Side-chain swaps in a nanobody designed against ribosomal protein bS6

The target was small ribosomal subunit protein bS6 from unclassified Caldilineaceae.

Target sequence: MGRVQTRGRSGGLMSADTRTYELVYVLPPELRDLELENAHQEVLQVIDRNDGKIVFENSWGIRKLAYPIDKKTEGHYTMLHIDLDPSKVVDVERLLNLSENVMRYLIIRDPVA

Starting nanobody, numbered sequentially along the chain: DVQLVESGGGSVQAGGSLRLSCAASGKPISDLLMGWFRQAPGKEREGVAAGVAALDVTYYADSVKGRFTVSLDNAENTVYLQMNSLKPEDTALYYCAAYDTSGHGYVDFDEPDYWGQGTQVTVSS

In silico complex, binder last:
């Protein structure tokens, strides 16, 4: 038996119903230095304000889009794995939709590894 | 209304290759996440691979990583699953699935909006 199953691991009084999501988002290719960092931090704040935890972050750098967005053919791609209460996903979506620097994003309920 | 039509299934010996196609109509695949699922006899349907045309991003189940490749053709509105190094355990009915992303930034991979009819893949020893 290669895994541990322990009895009594309930989280007590708080909801333990978080799920892992993958969030990919694309920032405008002309952002650089401080502007790029500020735009990235705005996305992280959306997650933090909704009690999300960033499990993993990977900057994929500038990548070409499969088709243009606002006449841009590339952008700064970032991939996050986040732990988030499913009830907060709609709030994260709403705030990302209001973010003026986010060209495109997609949240995928964890394709479990 | 989106319709998905799979093709390319068949029988092959272990170690062989097959290429599945899923032609979509009703919506451009640039507005969809396209997924592949499979169901072997006596087993639950499982996710195999997925691709997001707009972002050029792909995902794979651990059991198929390195052997299967998803590609997307916007001009033909078609998604492909190239299956190499096939094993008998890959024998299953393979389904194309799609998720509408045009009005939403969220997808639950376990709940596709659209399903194809399925195409059989049989891998013999």
């Amino acid at each position: 038996m290669g895994r541990v199953q322990t009895r009594g691991r309930s989280g007590g009084l708080m909801s333990a119903d978080t799920r892992t999501y993958e969030l990919v988002y694309v920032l405008p290719p002309e952002l650089r230095d401080l502007e790029l960092e500020n735009a990235h931090q705005e996305v992280l704040q959306v997650i933090d304000r909704n009690d999300g935890k960033i499990v993993f972050e990977n900057s994929w750098g500038i990548r070409k889009l499969a088709y243009p967005i606002d006449k841009k053919t590339e952008g700064h791609y970032t991939m996050l794995h986040i732990d988030l209460d499913p009830s907060k996903v709609v709030d994260v979506e709403r705030l990302l939709n209001l973010s003026e620097n986010v060209m495109r994003y997609l949240i995928i309920r964890d394709p479990v590894a | 209304d989106v319709q998905l039509v799979e093709s390319g299934g068949g029988s092959v010996q272990a170690g062989g290759s097959l290429r599945l196609s899923c032609a979509a109509s009703g919506k451009p695949i640039s507005d969809l996440l396209m997924g592949w699922f499979r169901q072997a006899p006596g087993k639950e349907r499982e996710g195999v691979a997925a691709g997001v045309a707009a972002l050029d991003v792909t995902y794979y189940a651990d059991s198929v990583k390195g052997r299967f490749t998803v590609s997307l053709d916007n001009a033909e509105n078609t998604v492909y699953l190239q299956m190499n190094s096939l094993k008998p355990e890959d024998t299953a009915l393979y389904y194309c699935a799609a998720y509408d992303t045009s009005g939403h930034g969220y997808v639950d991979f376990d709940e596709p909006d659209y399903w194809g009819q399925g195409t059989q893949v049989t891998v013999s020893s």

All structures and outcomes were computed rather than measured, with each effect derived by comparing predicted interfaces.

1. What Phe109Tyr did to predicted binding was leave it about as it was, so the starting design was kept. In the binder's CDR3, Phe109 had only grazed target Arg109, whereas the tyrosine formed a backbone hydrogen bond with that residue and rested against target Val112. These added contacts brought no evident benefit.

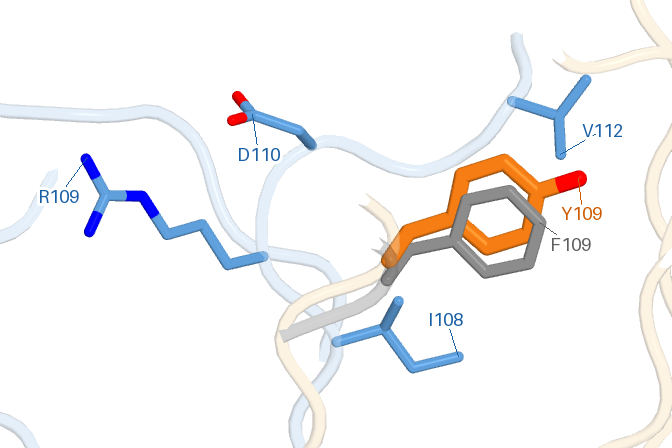
Phe109Tyr, with the old side chain in gray, the new one in orange and target Ile108, Arg109, Asp110 and Val112 in blue. The close-ups each come from a single predicted structure, whose polar contacts are dashed; only those that persist from model to model count as bonds in the text.

2. If Tyr106Phe were made, the predictions suggested, binding would be essentially untouched, and the swap was not retained. This CDR3 ring still lay against target Tyr21, Val89, Ile107 and Arg109, losing only its packing with Glu93. The hydroxyl therefore seemed dispensable on this largely nonpolar patch.

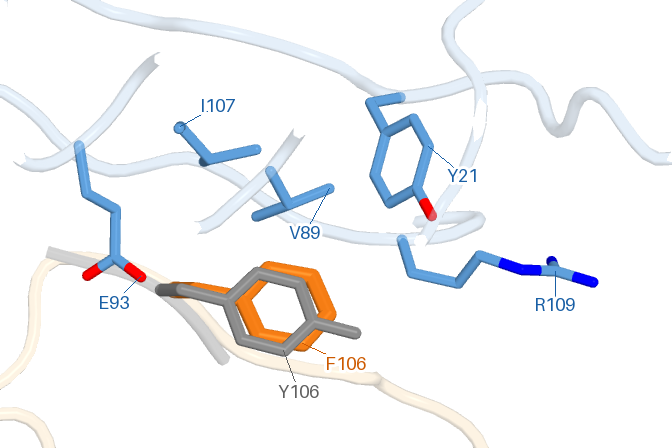
Tyr106Phe among target Tyr21, Val89, Glu93, Ile107 and Arg109.

3. Within the binder's CDR3, Asp108His decreased predicted affinity and was set aside. The aspartate had formed a salt bridge with target Arg109. Histidine stayed against the arginine and hydrogen-bonded to it, but a mostly neutral ring was probably a poor substitute for a negative charge. A new contact between binder Leu55 and target Leu106 did not compensate.

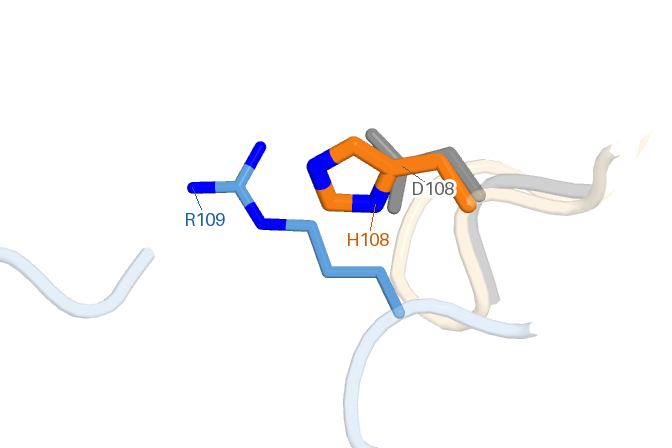
Asp108His beside target Arg109.

4. Taken as a whole, the Leu33Phe/Leu55Ile/Val57Phe candidate was predicted to bind less tightly than the best design so far, still the starting sequence. In CDR1, Phe33 added target Leu106 to the existing Ile108 contact. In CDR2, Ile55 additionally reached target Val26, and Phe57 reached target Val24 and Ile108, while binder Thr101 lost target Leu106. The reshaped side chains may have fitted less comfortably despite touching more, although no single swap could be blamed.

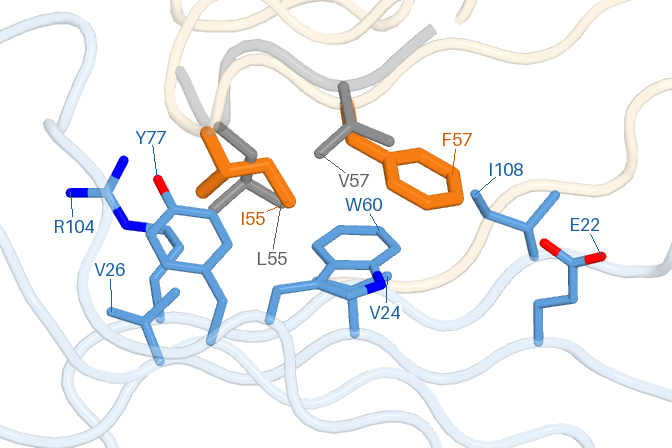
Leu55Ile/Val57Phe with target Val24, Val26, Trp60, Tyr77, Arg104 and Ile108.

5. What Leu33Arg did to modelled binding was weaken it greatly, and it was discarded. The CDR1 leucine had rested on target Ile108, but the arginine candidate could not be placed reliably on the target, leaving no new contacts to interpret. The cost of bringing a long, charged side chain against a nonpolar surface was one plausible cause.

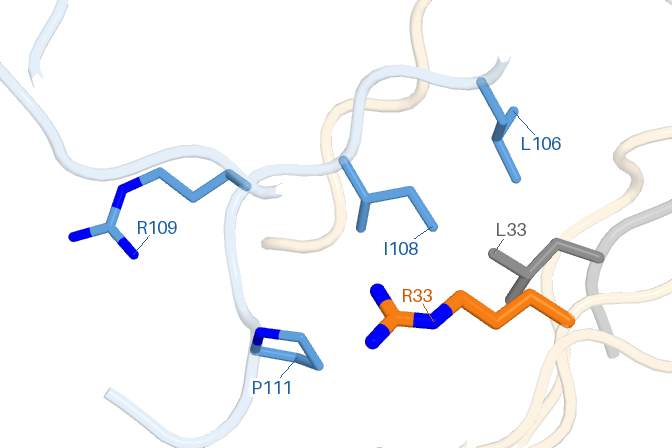
Leu33Arg with target Leu106, Ile108, Arg109 and Pro111.

6. With Asp108Tyr in place, binding was expected to be compromised, so the aspartate stayed. The salt bridge to target Arg109 disappeared and the binder shifted, with the tyrosine lying on target Ile108 and bonding through its backbone to target Ile107. Binder Tyr59 and His104 found new partners, while binder Leu33, Thr101 and Gly105 lost contacts. Together with the histidine result, this suggested that the negative charge was useful in the starting design.

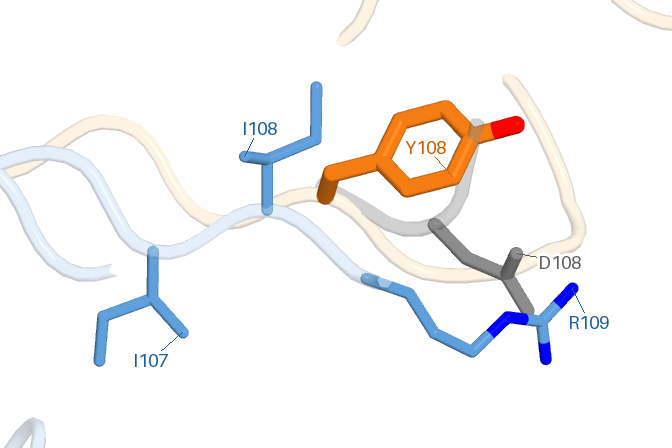
Asp108Tyr beside target Ile107, Ile108 and Arg109.

7. Within the binder's CDR2, Val52Tyr increased predicted affinity, and this candidate became the best design so far. Both side chains lay against target Leu106, and binder Leu33 and Thr101 actually lost their respective contacts with target Ile108 and Leu106. The broad ring may have covered the leucine more effectively, but the contacts alone did not explain the gain.

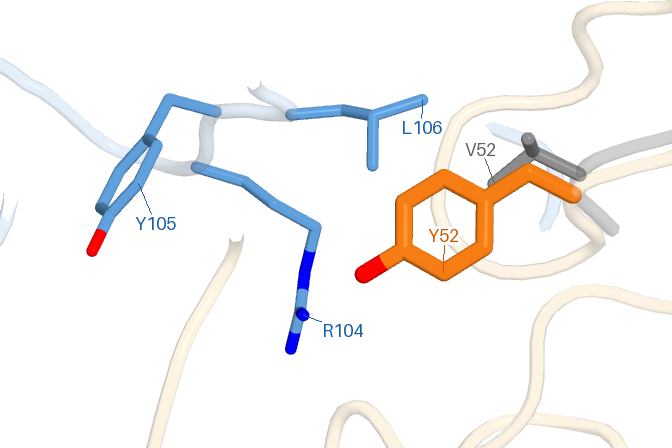
Val52Tyr with target Arg104, Tyr105 and Leu106.

8. The Asp56Pro/Tyr59Val/Phe109Leu candidate was modelled as binding less tightly than the best design so far and was dropped. In CDR2, Pro56 traded a backbone hydrogen bond to target Arg63 for packing against target Trp60 and Tyr77. Val59 lost the tyrosine's hydrogen bond to target Glu22 and its contacts with target Ile108 and Pro111. In CDR3, Leu109 kept its backbone bond to target Arg109 but no longer reached target Pro111 or Val112. Any of these losses could have contributed.

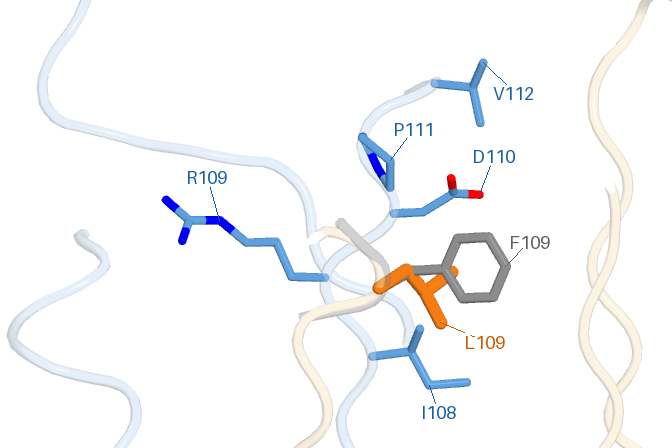
Phe109Leu with target Ile108, Arg109, Asp110, Pro111 and Val112.

9. What Val57Leu did to computed binding was strengthen it, and the swap was carried forward with Val52Tyr. The longer CDR2 side chain kept its contact with target Trp60 and extended to target Val24, although binder Leu55 lost Val24 and binder Tyr59 lost target Ile108. Leucine probably filled this hydrophobic patch better. Phenylalanine had also reached Val24 in candidate 4, but the accompanying swaps obscured its own effect.

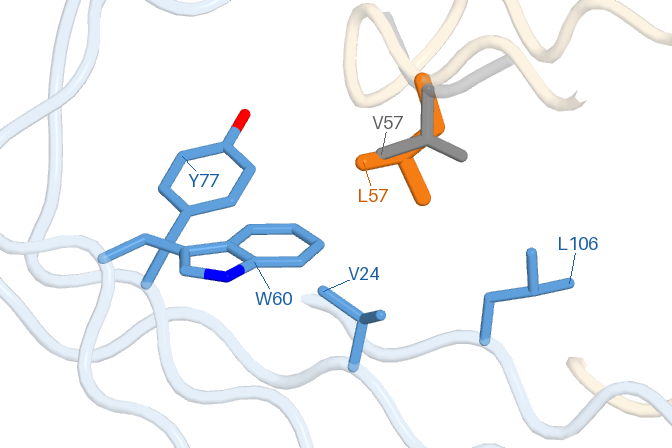
Val57Leu with target Val24, Trp60, Tyr77 and Leu106.

10. If Ser102Arg were made, predicted binding would suffer, so the serine was retained. Neither residue at this CDR3 position touched the target consistently. Elsewhere, binder Gly105 lost its hydrogen bond to target Glu93, binder Leu55 left target Tyr105, and binder Phe109 exchanged target Pro111 for Ile108. The harm thus appeared indirect, perhaps arising from a change in how the loop sat.

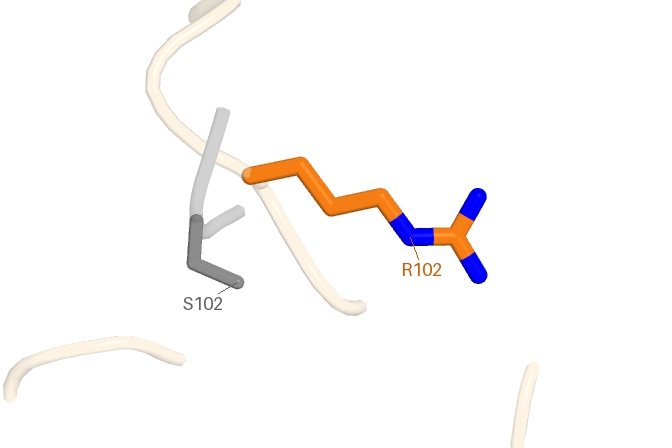
Ser102Arg, with no target residue near enough to be drawn.

11. Within the binder, Tyr52Ser/Leu57Val/Gly105Phe lowered modelled affinity and was not adopted. Ser52 scarcely reached target Leu106, and Val57 gave up target Val24. In CDR3, Phe105 gained packing against target Arg104 and Tyr105 and kept the backbone bond to target Ile107, but lost the one to target Glu93. Because the earlier gains at positions 52 and 57 were undone simultaneously, the phenylalanine could not be judged separately.

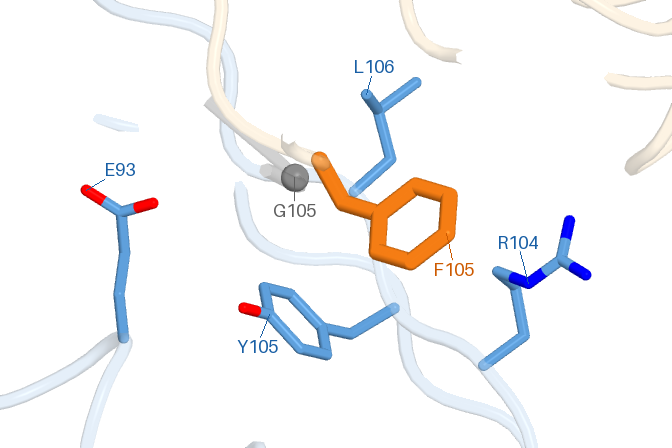
Gly105Phe with target Glu93, Arg104, Tyr105 and Leu106.

12. Taken together, Ser30Asp/Val107Tyr/Phe109Asp gave a candidate predicted to bind far less tightly than the best design so far, and it went no further. In CDR1, Asp30 remained against target Tyr67. In CDR3, Tyr107 kept its backbone bonds but lost target Ile108, while Asp109 surrendered its backbone bond to target Arg109 and its packing with target Pro111 and Val112. Binder Asp109 and Asp110 both formed salt bridges with target Arg109, which apparently could not offset the combined disruption.

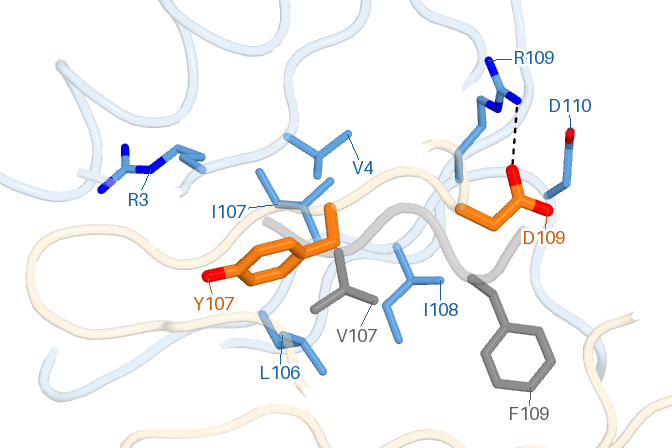
Val107Tyr/Phe109Asp with target Leu106, Ile107, Ile108, Arg109 and Asp110.

13. What Ser30Leu/Ala53Tyr/Asp110Asn did to predicted binding was strengthen it, and all three swaps entered the best design so far. Binder Leu30 offered target Tyr67 a more hydrophobic partner, and Tyr53 in CDR2 settled against target Ala66, which alanine had only brushed. In CDR3, binder Asp110 had sat near the like-charged target Asp110, whereas asparagine hydrogen-bonded to it. Better packing and relief of repulsion were both plausible, but their shares were not separated.

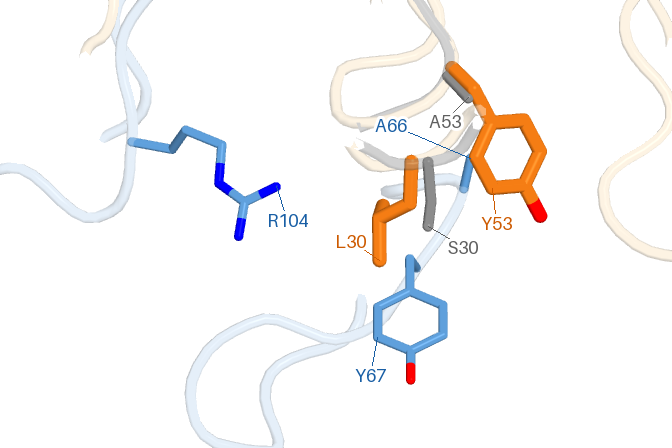
Ser30Leu/Ala53Tyr with target Ala66, Tyr67 and Arg104.

14. If Leu55Glu were made, binding was expected to be severely compromised, and the swap was rejected. The CDR2 leucine had nestled against target Tyr77, Arg104 and Tyr105. Glutamate replaced that packing with a side-chain hydrogen bond to Tyr77 and a salt bridge to Arg104. These polar bonds probably could not repay the loss of hydrophobic contact and the cost of stripping water from a carboxylate.

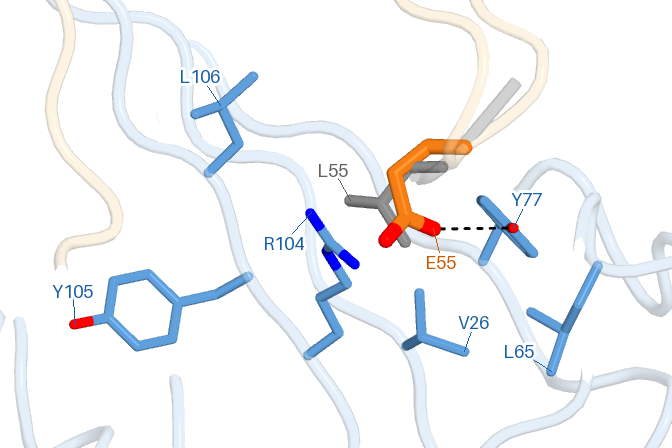
Leu55Glu among target Val26, Leu65, Tyr77, Arg104 and Tyr105.

15. Within the binder's CDR2, Ala54Glu did not appreciably alter computed affinity and was not kept. Glutamate preserved the alanine's contact with target Arg104 and added a salt bridge to it, while binder Leu55 lost its packing with target Tyr77. Gain and loss may have cancelled. A charge was thus tolerated here, immediately beside a position where it had been costly.

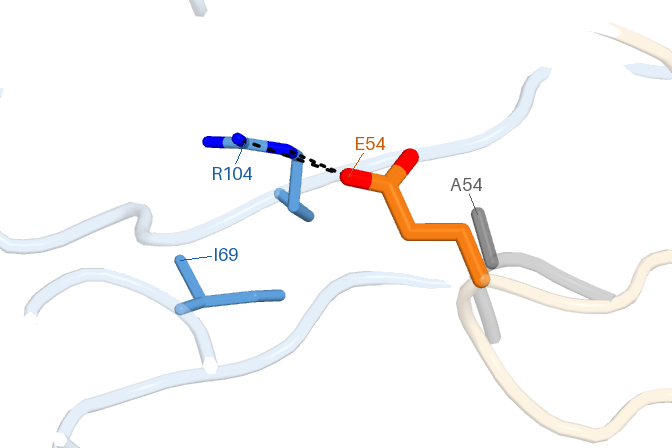
Ala54Glu with target Ile69 and Arg104.

16. Taken alone, the His104Arg candidate was predicted to bind about as tightly as the best design so far, which remained unchanged. Both side chains at this CDR3 position merely skimmed target Glu93, although binder Tyr106 gained packing against it. No salt bridge appeared, which may explain why the opposite charge offered no advantage.

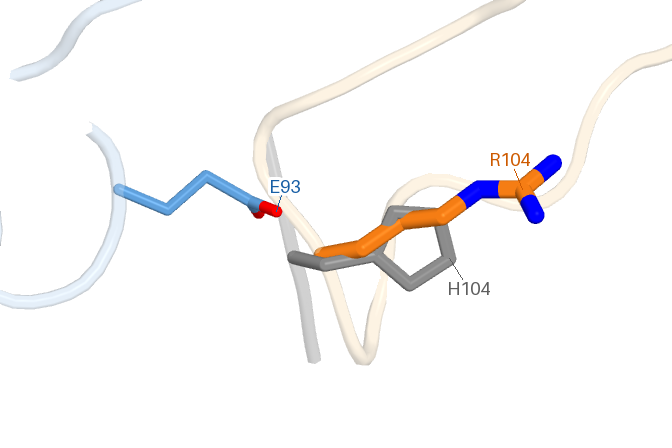
His104Arg near target Glu93.

17. What Asn110Gln did to modelled binding was leave it much the same, so the asparagine stayed. The longer amide lost the hydrogen bond to target Asp110, while binder Tyr106 again gained packing with target Glu93. That hydrogen bond therefore seemed inessential, and any benefit of a neutral amide here may have come from avoiding charge repulsion.

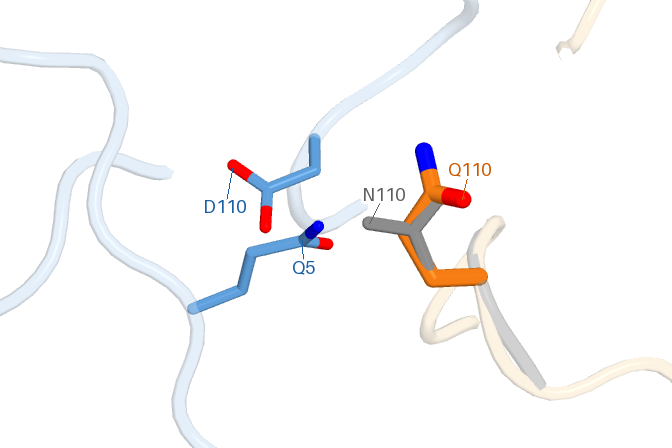
Asn110Gln with target Gln5 and Asp110.

18. If Val107Trp were made, predicted binding would be greatly impaired, and the valine was kept. This CDR3 position retained its backbone bonds to target Ile107 and Arg109, but the indole lay on target Leu106 instead of Ile108. Binder Tyr53, Tyr106 and Asn110 lost contacts with target Ala66, Arg109 and Asp110, respectively. Tryptophan was probably too bulky for the site, a reading consistent with the poor showing of candidate 12, which had placed tyrosine there.

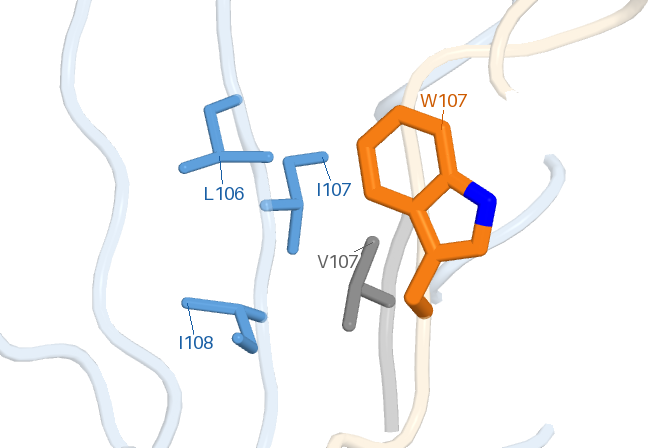
Val107Trp with target Leu106, Ile107 and Ile108.

The best design overall was candidate 13, which carried Ser30Leu/Val52Tyr/Ala53Tyr/Val57Leu/Asp110Asn. It was predicted to bind far better than the starting nanobody, and its interface was modelled with confidence.

Final sequence: DVQLVESGGGSVQAGGSLRLSCAASGKPILDLLMGWFRQAPGKEREGVAAGYYALDLTYYADSVKGRFTVSLDNAENTVYLQMNSLKPEDTALYYCAAYDTSGHGYVDFNEPDYWGQGTQVTVSS

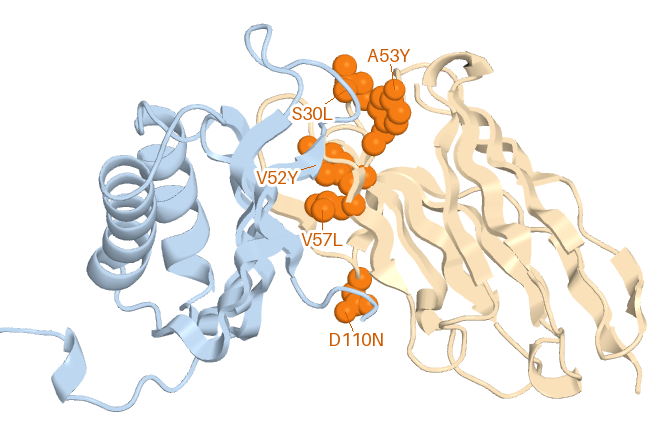
The whole final complex, with the target in pale blue, the binder in pale orange and the side chains that differ from the start as orange spheres.

The predictions favored a binder whose CDR3 paired with the backbone of target Ile107 and Arg109 through binder Gly105, Val107 and Phe109. Along this stretch they preferred a compact hydrophobic residue at binder position 107, while either phenylalanine or tyrosine served at 106 and 109. Aspartate outperformed histidine and tyrosine at binder position 108, although in the final model it touched target Arg109 without the original salt bridge. A neutral amide at binder position 110 appeared to suit the nearby target Asp110.

In CDR2, the predictions favored well-fitted nonpolar and aromatic side chains. The clearest support was for tyrosine at 52 against target Leu106, leucine at 55 against target Tyr77, Arg104 and Tyr105, and leucine at 57 against target Val24 and Trp60. Binder Leu30 and Tyr53, facing target Tyr67 and Ala66, were supported only as part of a group, as was retaining binder Asp56 and Tyr59 with their hydrogen bonds to target Arg63 and Glu22.

The changes most clearly disfavored were arginine in place of binder Leu33, glutamate in place of binder Leu55 and a bulky ring at binder position 107. Arginine at binder position 102 was also unfavorable, despite making no lasting contact. No candidate that added a salt bridge improved predicted binding, so the predictions favored preserving backbone pairing and hydrophobic fit over introducing new charge pairs.